# Nanobody mutations against a DUF1905 domain-containing protein

Target, a DUF1905 domain-containing protein: MELAFTGQVIEWRGPSPYYFVPVPEEESADIREVASLATYGWGVIPVDARIGAIEFTTSLFPKDGHYLLPLKAAVRKPQGLSAGDEVAIELTVRL

Starting nanobody, numbered sequentially along the chain: EVQLVESGGGLVQAGGSLRLSCVASGIDISDDELAWYRQPPGNERDWVATIIDDATLYADSVKGRFTVSRDNAKNTLYLQMNSLEPEDTATYYCWDMDRRIWGQGTLVTVSS

Folding the sequences together gives this model.
């Protein structure tokens, strides 16, 4: 399954603050339909992602009916991404 | 040869503690997204905890009781498990997301 969308970078300020991009509702619904085939457990979804020229692999974490895409420092910093920025993302969910 | 090897499992009474280790060989896991998963007997595999950069994330069922950490000098991922409950009984697996490699698993049995 391949998805493309624009999302906004957020900073989660909990005990371990980190940067995420929420996956929009429509794309989250598509992912939920295949989640049982793609997850390694408890709805955490392995993905390949691309932002600009940077490709990376990571997990989607379920939150409040949506998925959150974490932004590693190695991905976020070279592109100058900060909370509030809009970013175009391509995801591949391997089935 | 590339592998992840878990250890530290065993039998423990409810309320007890265990520390699991996952030692990597043949690869350097220092910059990788790493996780612990568990499979209770007769059930599907569940996510437990993830460490990515300096951030840690936990399943709701283990928040406040379990702590994931890593020691890059030892190429090792840890899971400290406190206040263990019988429902924590499972085979615990180490996972490297960047390389998509599972460990062999270590069995934790929590008796009431």
């Amino acid at each position: 399954m391949e998805l493309a969308f624009t999302g906004q970078v957020i900073e989660w300020r909990g005990p371990s603050p980190y940067y995420f991009v929420p996956v929009p509702e429509e794309e989250s619904a598509d992912i939920r339909e295949v989640a049982s085939l793609a997850t390694y457990g408890w709805g955490v979804i392995p993905v390949d992602a691309r932002i600009g020229a940077i490709e990376f692999t990571t997990s989607l974490f379920p939150k409040d009916g949506h998925y959150l895409l974490p932004l590693k420092a190695a991905v976020r910093k070279p592109q100058g991404l900060s909370a509030g920025d809009e970013v175009a993302i391509e995801l591949t969910v391997r089935l | 040869e590339v592998q992840l090897v878990e250890s530290g499992g065993g039998l423990v009474q409810a309320g007890g503690s265990l520390r699991l280790s996952c030692v990597a060989s043949g690869i350097d896991i220092s910059d990788d997204e790493l996780a612990w998963y568990r499979q209770p007997p007769g059930n599907e595999r569940d996510w437990v905890a993830t460490i990515i950069d300096d951030a840690t994330l936990y399943a709701d069922s283990v928040k406040g009781r379990f702590t994931v950490s890593r020691d890059n000098a030892k190429n090792t991922l840890y899971l400290q498990m406190n206040s263990l409950e019988p429902e924590d009984t499972a085979t615990y697996y180490c996972w490297d997301m960047d390389r998509r490699i599972w460990g062999q698993g270590t069995l934790v049995t929590v008796s009431s």

All structures and effects on binding were computed predictions, not measurements.

## Step 1: D53E

Asp53, in the nanobody's CDR2, hydrogen-bonded to target Tyr18 and the backbone of Ala73. With D53E, predicted affinity fell. Glutamate kept both bonds and also touched target Lys72, so its contacts did not explain the loss, although nanobody Arg100 lost a hydrogen bond to target Thr57.

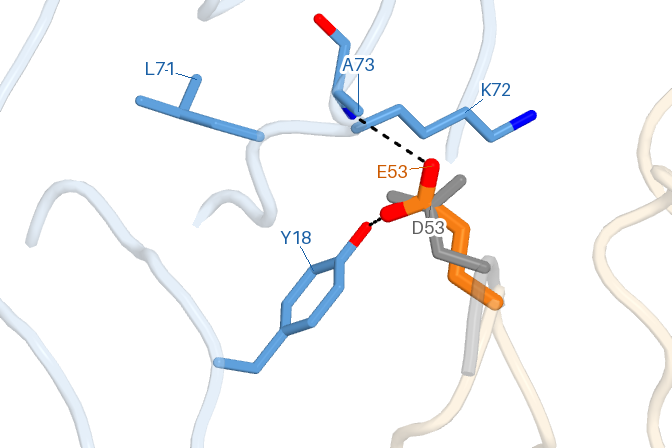
D53E near target Tyr18, Lys72 and Ala73, with the old side chain gray, the new one orange and target residues blue. Dashes in these pictures mark polar contacts in a single prediction; the description keeps to bonds found in a majority of the models.

## Step 2: D98L

D98L replaced a CDR3 aspartate that formed a salt bridge with target Lys72. The mutation was predicted to destabilize the complex. Leucine found no lasting contact, so the lost charge pair probably went uncompensated.

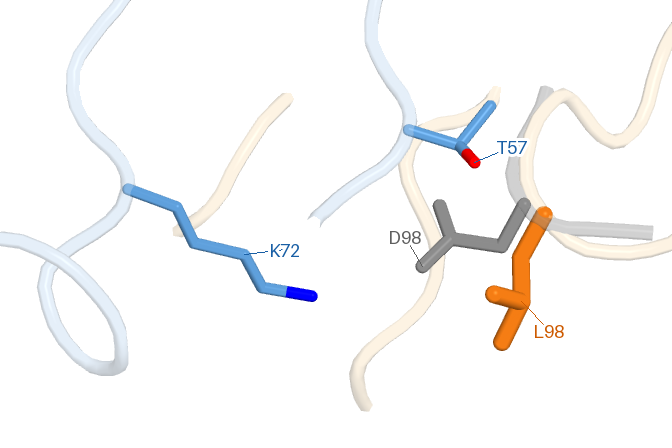
D98L with target Thr57 and Lys72.

## Step 3: R100K

Arg100 in CDR3 paired with target Asp48, hydrogen-bonded to Thr57 and lay against Arg94 despite their like charges. R100K was inferior by the score. Lysine only grazed target Asp48 and Thr57, suggesting that arginine's reach and branched head mattered beyond its charge.

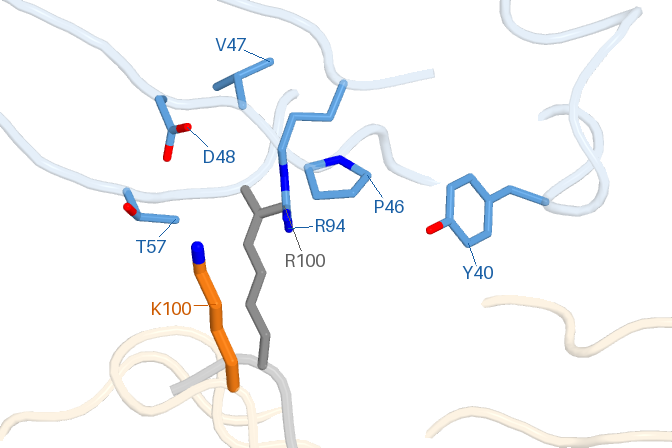
R100K with target Asp48, Thr57 and Arg94.

## Step 4: D53W

D53W put a large aromatic in place of the aspartate bonded to target Tyr18 and Ala73. Predicted affinity fell sharply. Tryptophan lay against target Tyr18, Phe20, Pro70 and Lys72, but both hydrogen bonds vanished and the pose shifted. Its bulk likely pulled neighboring Ile52 and Ala55 off target Tyr18.

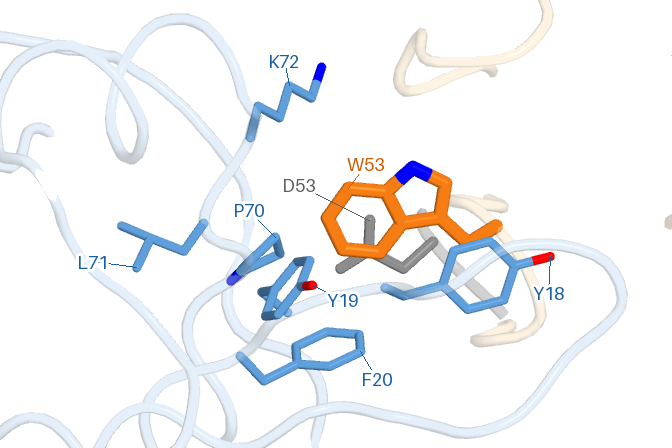
D53W with target Tyr18, Phe20, Pro70 and Lys72, the old binder laid onto the new pose.

## Step 5: W95E and M97H

Two CDR3 residues changed: Trp95, which rested on target Tyr40, and Met97, which touched target Pro46 and Thr58. The pair gave a predicted loss. Histidine kept those contacts and added target Thr57 and a backbone hydrogen bond at Thr58, while glutamate had no stable partner. Leaving Tyr40 may have hurt, but the two effects could not be separated.

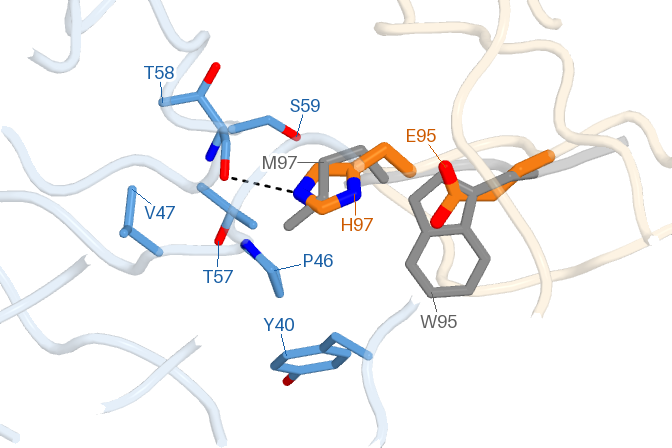
W95E and M97H with target Tyr40, Pro46, Thr57 and Thr58.

## Step 6: I52T and M97V

Ile52 in CDR2 nestled against target Tyr18, Pro70 and Lys72, while Met97 met target Pro46 and Thr58. I52T with M97V was far inferior by the score. Threonine only brushed target Lys72, adjacent Asp53 let go of target Tyr18, and valine touched target Thr57 and Thr58. Lost hydrophobic packing at position 52 was a plausible cause, though untested alone.

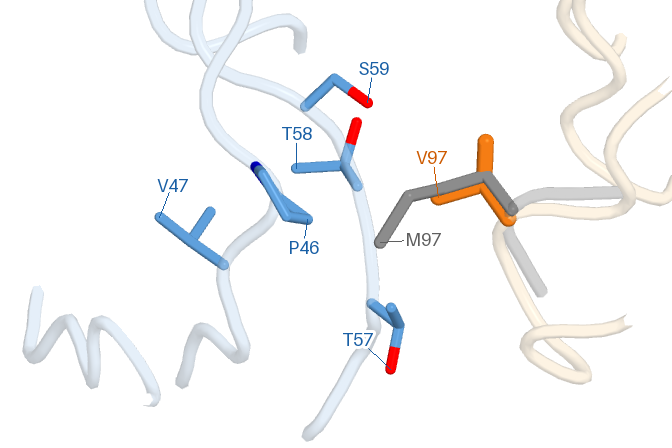
M97V with target Pro46, Thr57 and Thr58.

## Step 7: L57V and A59G

In CDR2, Leu57 leaned on target Phe20, and Ala59 had no persistent contact. L57V with A59G lowered predicted affinity. Valine touched target Phe61 instead, and glycine stayed clear of the target. Either the shorter reach or a more flexible backbone could have been responsible.

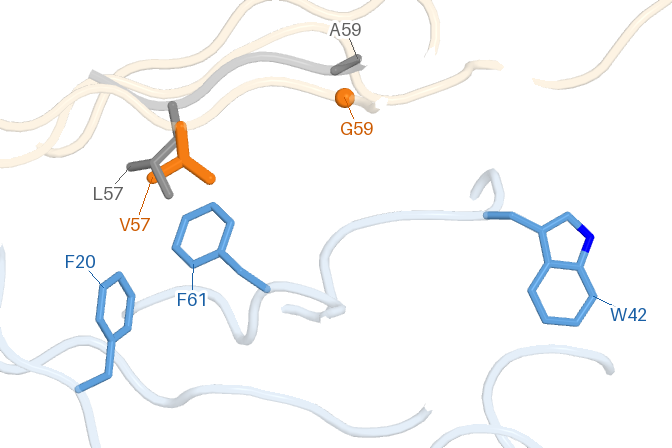
L57V and A59G with target Phe20, Trp42 and Phe61.

## Step 8: T56V

Thr56 in CDR2 only skimmed target Ser16. T56V was superior by the score and became the incumbent. Valine, similar in shape but lacking the hydroxyl, made no lasting target contact, so the interface offered no explanation.

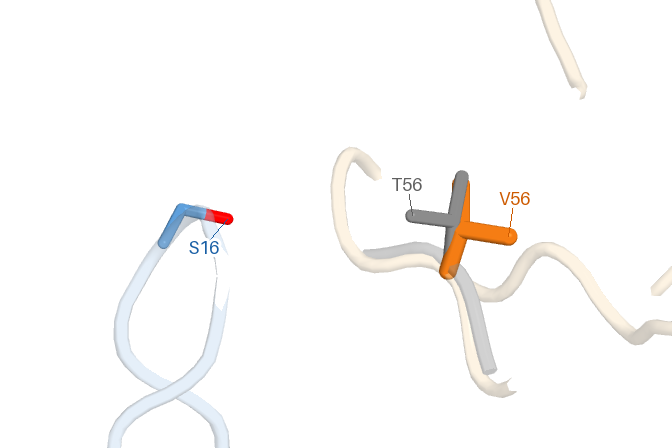
T56V with target Ser16.

## Step 9: W95N

W95N shrank the CDR3 residue resting on target Tyr40. Predicted affinity rose, and the mutation joined T56V in the incumbent. Asparagine still touched Tyr40, and nanobody Met97 now reached target Tyr40 and Thr57, perhaps because the smaller neighbor left room. The bond from Arg100 to target Thr57 disappeared, as in several earlier steps, suggesting it was dispensable.

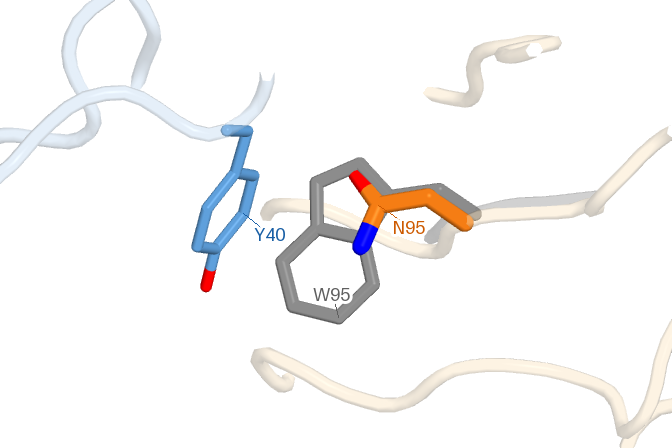
W95N with target Tyr40.

## Step 10: L57F and R100W

Leu57 now touched target Trp12, Phe20 and Phe61, while Arg100 paired with target Asp48 and lay against Arg94. L57F with R100W was predicted to destabilize the complex severely. Phenylalanine met target Tyr18, Phe20 and Phe61, and tryptophan met Tyr40, Pro46, Thr57 and Arg94. This packing apparently could not replace the salt bridge, though either mutation may have contributed.

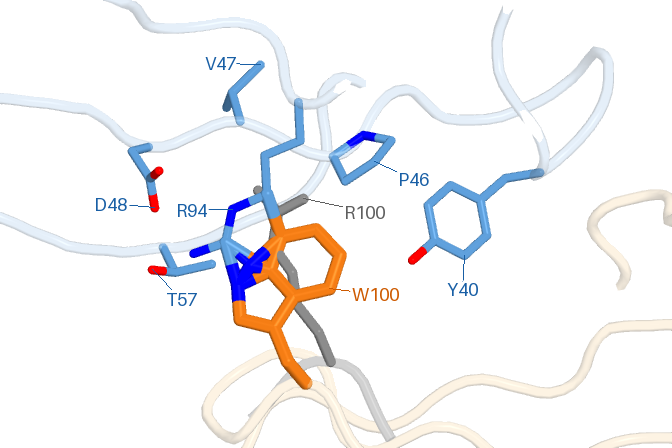
R100W with target Tyr40, Pro46, Asp48 and Arg94.

## Step 11: D54E and M97V

Asp54 in CDR2 had no regular partner, whereas Met97 spanned target Tyr40, Pro46, Thr57 and Thr58. D54E with M97V brought a predicted gain, and both entered the incumbent. Glutamate grazed target Ser16, and valine kept only Thr58. The contacts did not explain the gain, and neither mutation could be credited alone. Valine's acceptability here did point toward I52T as the problem in step 6.

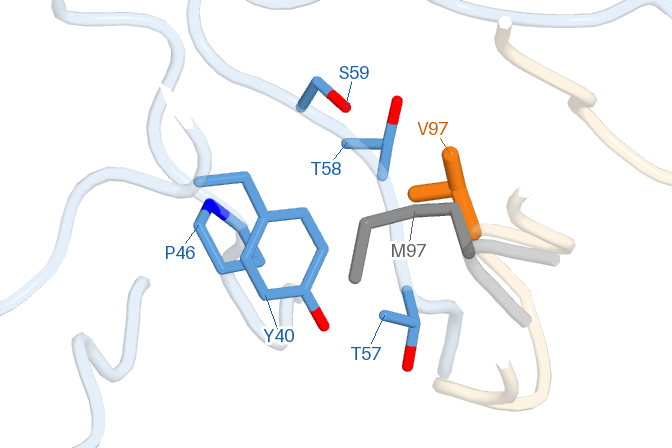
M97V with target Tyr40, Pro46, Thr57 and Thr58.

## Step 12: D98E

D98E lengthened the CDR3 acid paired with target Lys72. Predicted affinity was essentially unchanged, and the incumbent stayed. Glutamate preserved the salt bridge, which, alongside D98L, suggested that charge mattered more than length.

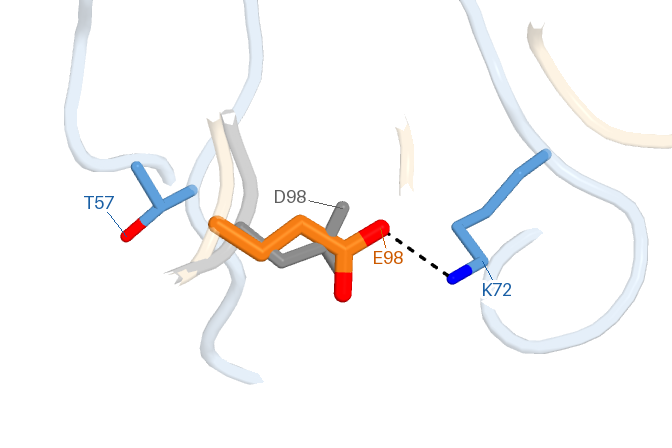
D98E with target Thr57 and Lys72.

## Step 13: A55T

Ala55 in CDR2 sat against target Tyr18. A55T was about level with the incumbent by the score and was not kept. Threonine made the same contact, so its extra atoms seemed to fit without adding anything.

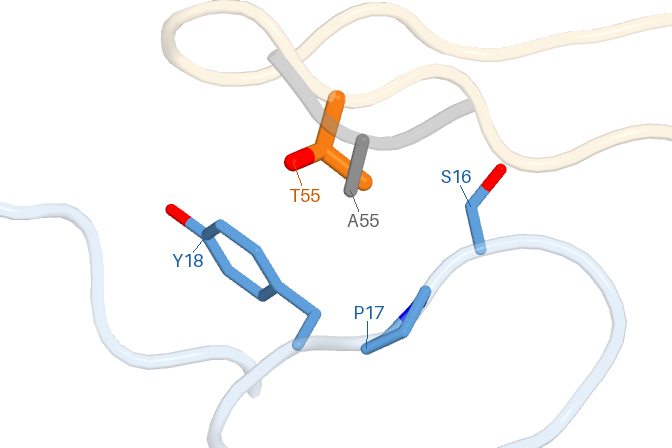
A55T with target Ser16, Pro17 and Tyr18.

## Step 14: A55V and N95W

Ala55 touched target Tyr18, and Asn95 touched target Tyr40. A55V with the reversion N95W produced a large predicted loss. Valine stayed on Tyr18, but tryptophan found no stable contact, and framework Arg45 lost a hydrogen bond to the target's Tyr40 backbone. Steps 9 and 13 made tryptophan the likelier cause, without clearing valine.

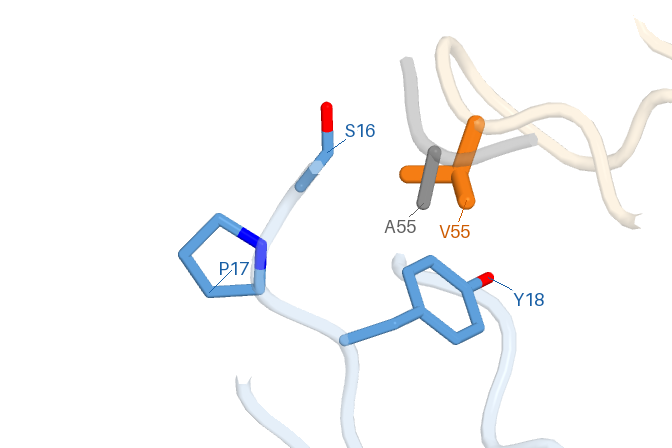
A55V with target Ser16, Pro17 and Tyr18.

## Step 15: D53F

Asp53 now touched target Lys72 and hydrogen-bonded to the Ala73 backbone. With D53F, predicted affinity dropped steeply. Phenylalanine contacted target Tyr18, Phe20, Pro70 and Lys72, but the bond was gone and the nanobody shifted, taking framework Tyr37 and Arg45 off target Tyr40. As in step 4, the ring seemed to fit only by disturbing the wider interface.

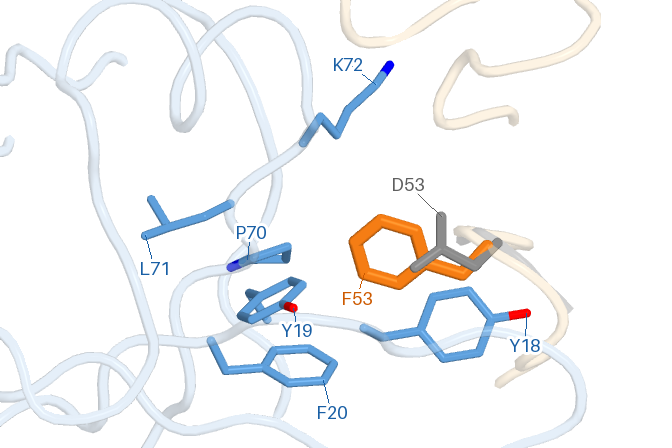
D53F with target Tyr18, Phe20, Pro70 and Lys72, the old binder laid onto the new pose.

## Step 16: R100M

R100M removed the charge from the residue that paired with target Asp48 and touched Thr57 and Arg94. The result was far inferior by the score. Methionine retained only Arg94, and framework contacts with target Tyr40 and Gly41 were lost. The salt bridge evidently outweighed any repulsion from Arg94.

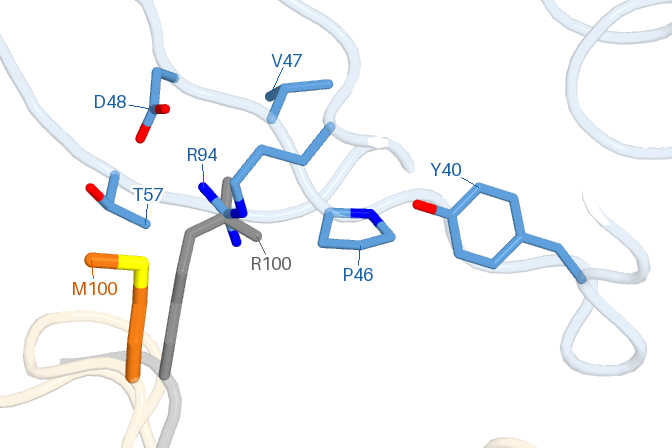
R100M with target Asp48, Thr57 and Arg94.

## Step 17: D31N and I52L

The backbone of Asp31 in CDR1 hydrogen-bonded to target Lys72, and Ile52 contacted target Tyr18, Pro70 and Lys72. D31N with I52L made little predicted difference, so the incumbent remained. Both positions let go of Lys72, but leucine held Tyr18 and Pro70, probably preserving the packing that threonine had lost.

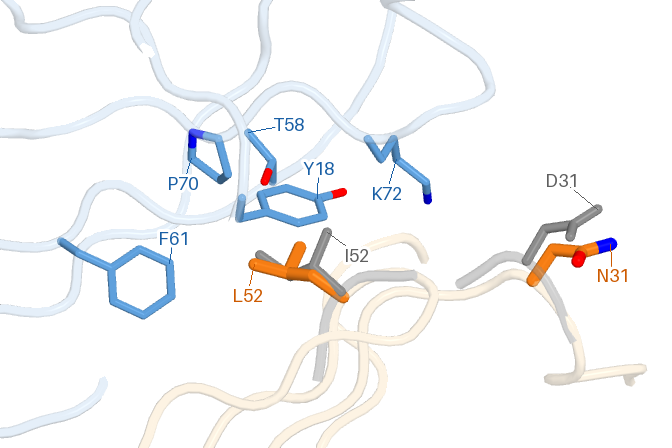
D31N and I52L with target Tyr18, Pro70 and Lys72.

## The final design

The best design came from step 11 and carried D54E, T56V, W95N and M97V. It was far superior to the start by the score, with a confidently predicted interface.

Final sequence: EVQLVESGGGLVQAGGSLRLSCVASGIDISDDELAWYRQPPGNERDWVATIIDEAVLYADSVKGRFTVSRDNAKNTLYLQMNSLEPEDTATYYCNDVDRRIWGQGTLVTVSS

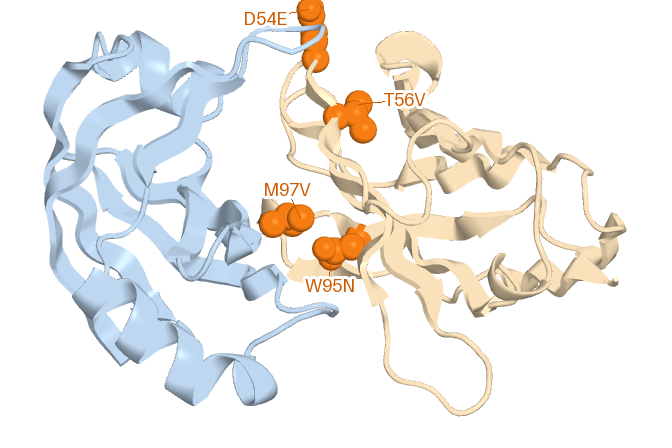
The final complex, with the target pale blue, the nanobody pale orange and side chains differing from the start as orange spheres.

## What the predictions favored

The predictions favored two salt bridges from CDR3: arginine at 100 for target Asp48, and either acid at 98 for target Lys72. In CDR2, they preferred a short aspartate at 53 by the target's Ala73 backbone, and isoleucine or probably leucine at 52 against target Tyr18 and Pro70. Alanine or threonine sufficed at 55, and leucine at 57 covered target Phe20 and Phe61.

Asparagine at 95 suited target Tyr40 better than tryptophan, and valine was enough at 97. Valine at 56 helped without a lasting contact, while glutamate at 54 was favored only as part of a pair. Nanobody Glu33 hydrogen-bonded to target Thr58 and Ser59, and framework Tyr37, Arg45, Trp47, Thr50 and Trp102 engaged the surface from target Tyr40 to Val44 and at Phe61, but none was varied.

The changes to avoid were aromatics at 53, loss of the acid at 98, replacement of Arg100 even by lysine, and probably a small polar residue at 52. Extra packing did not raise predicted affinity when it cost a salt bridge or shifted the pose.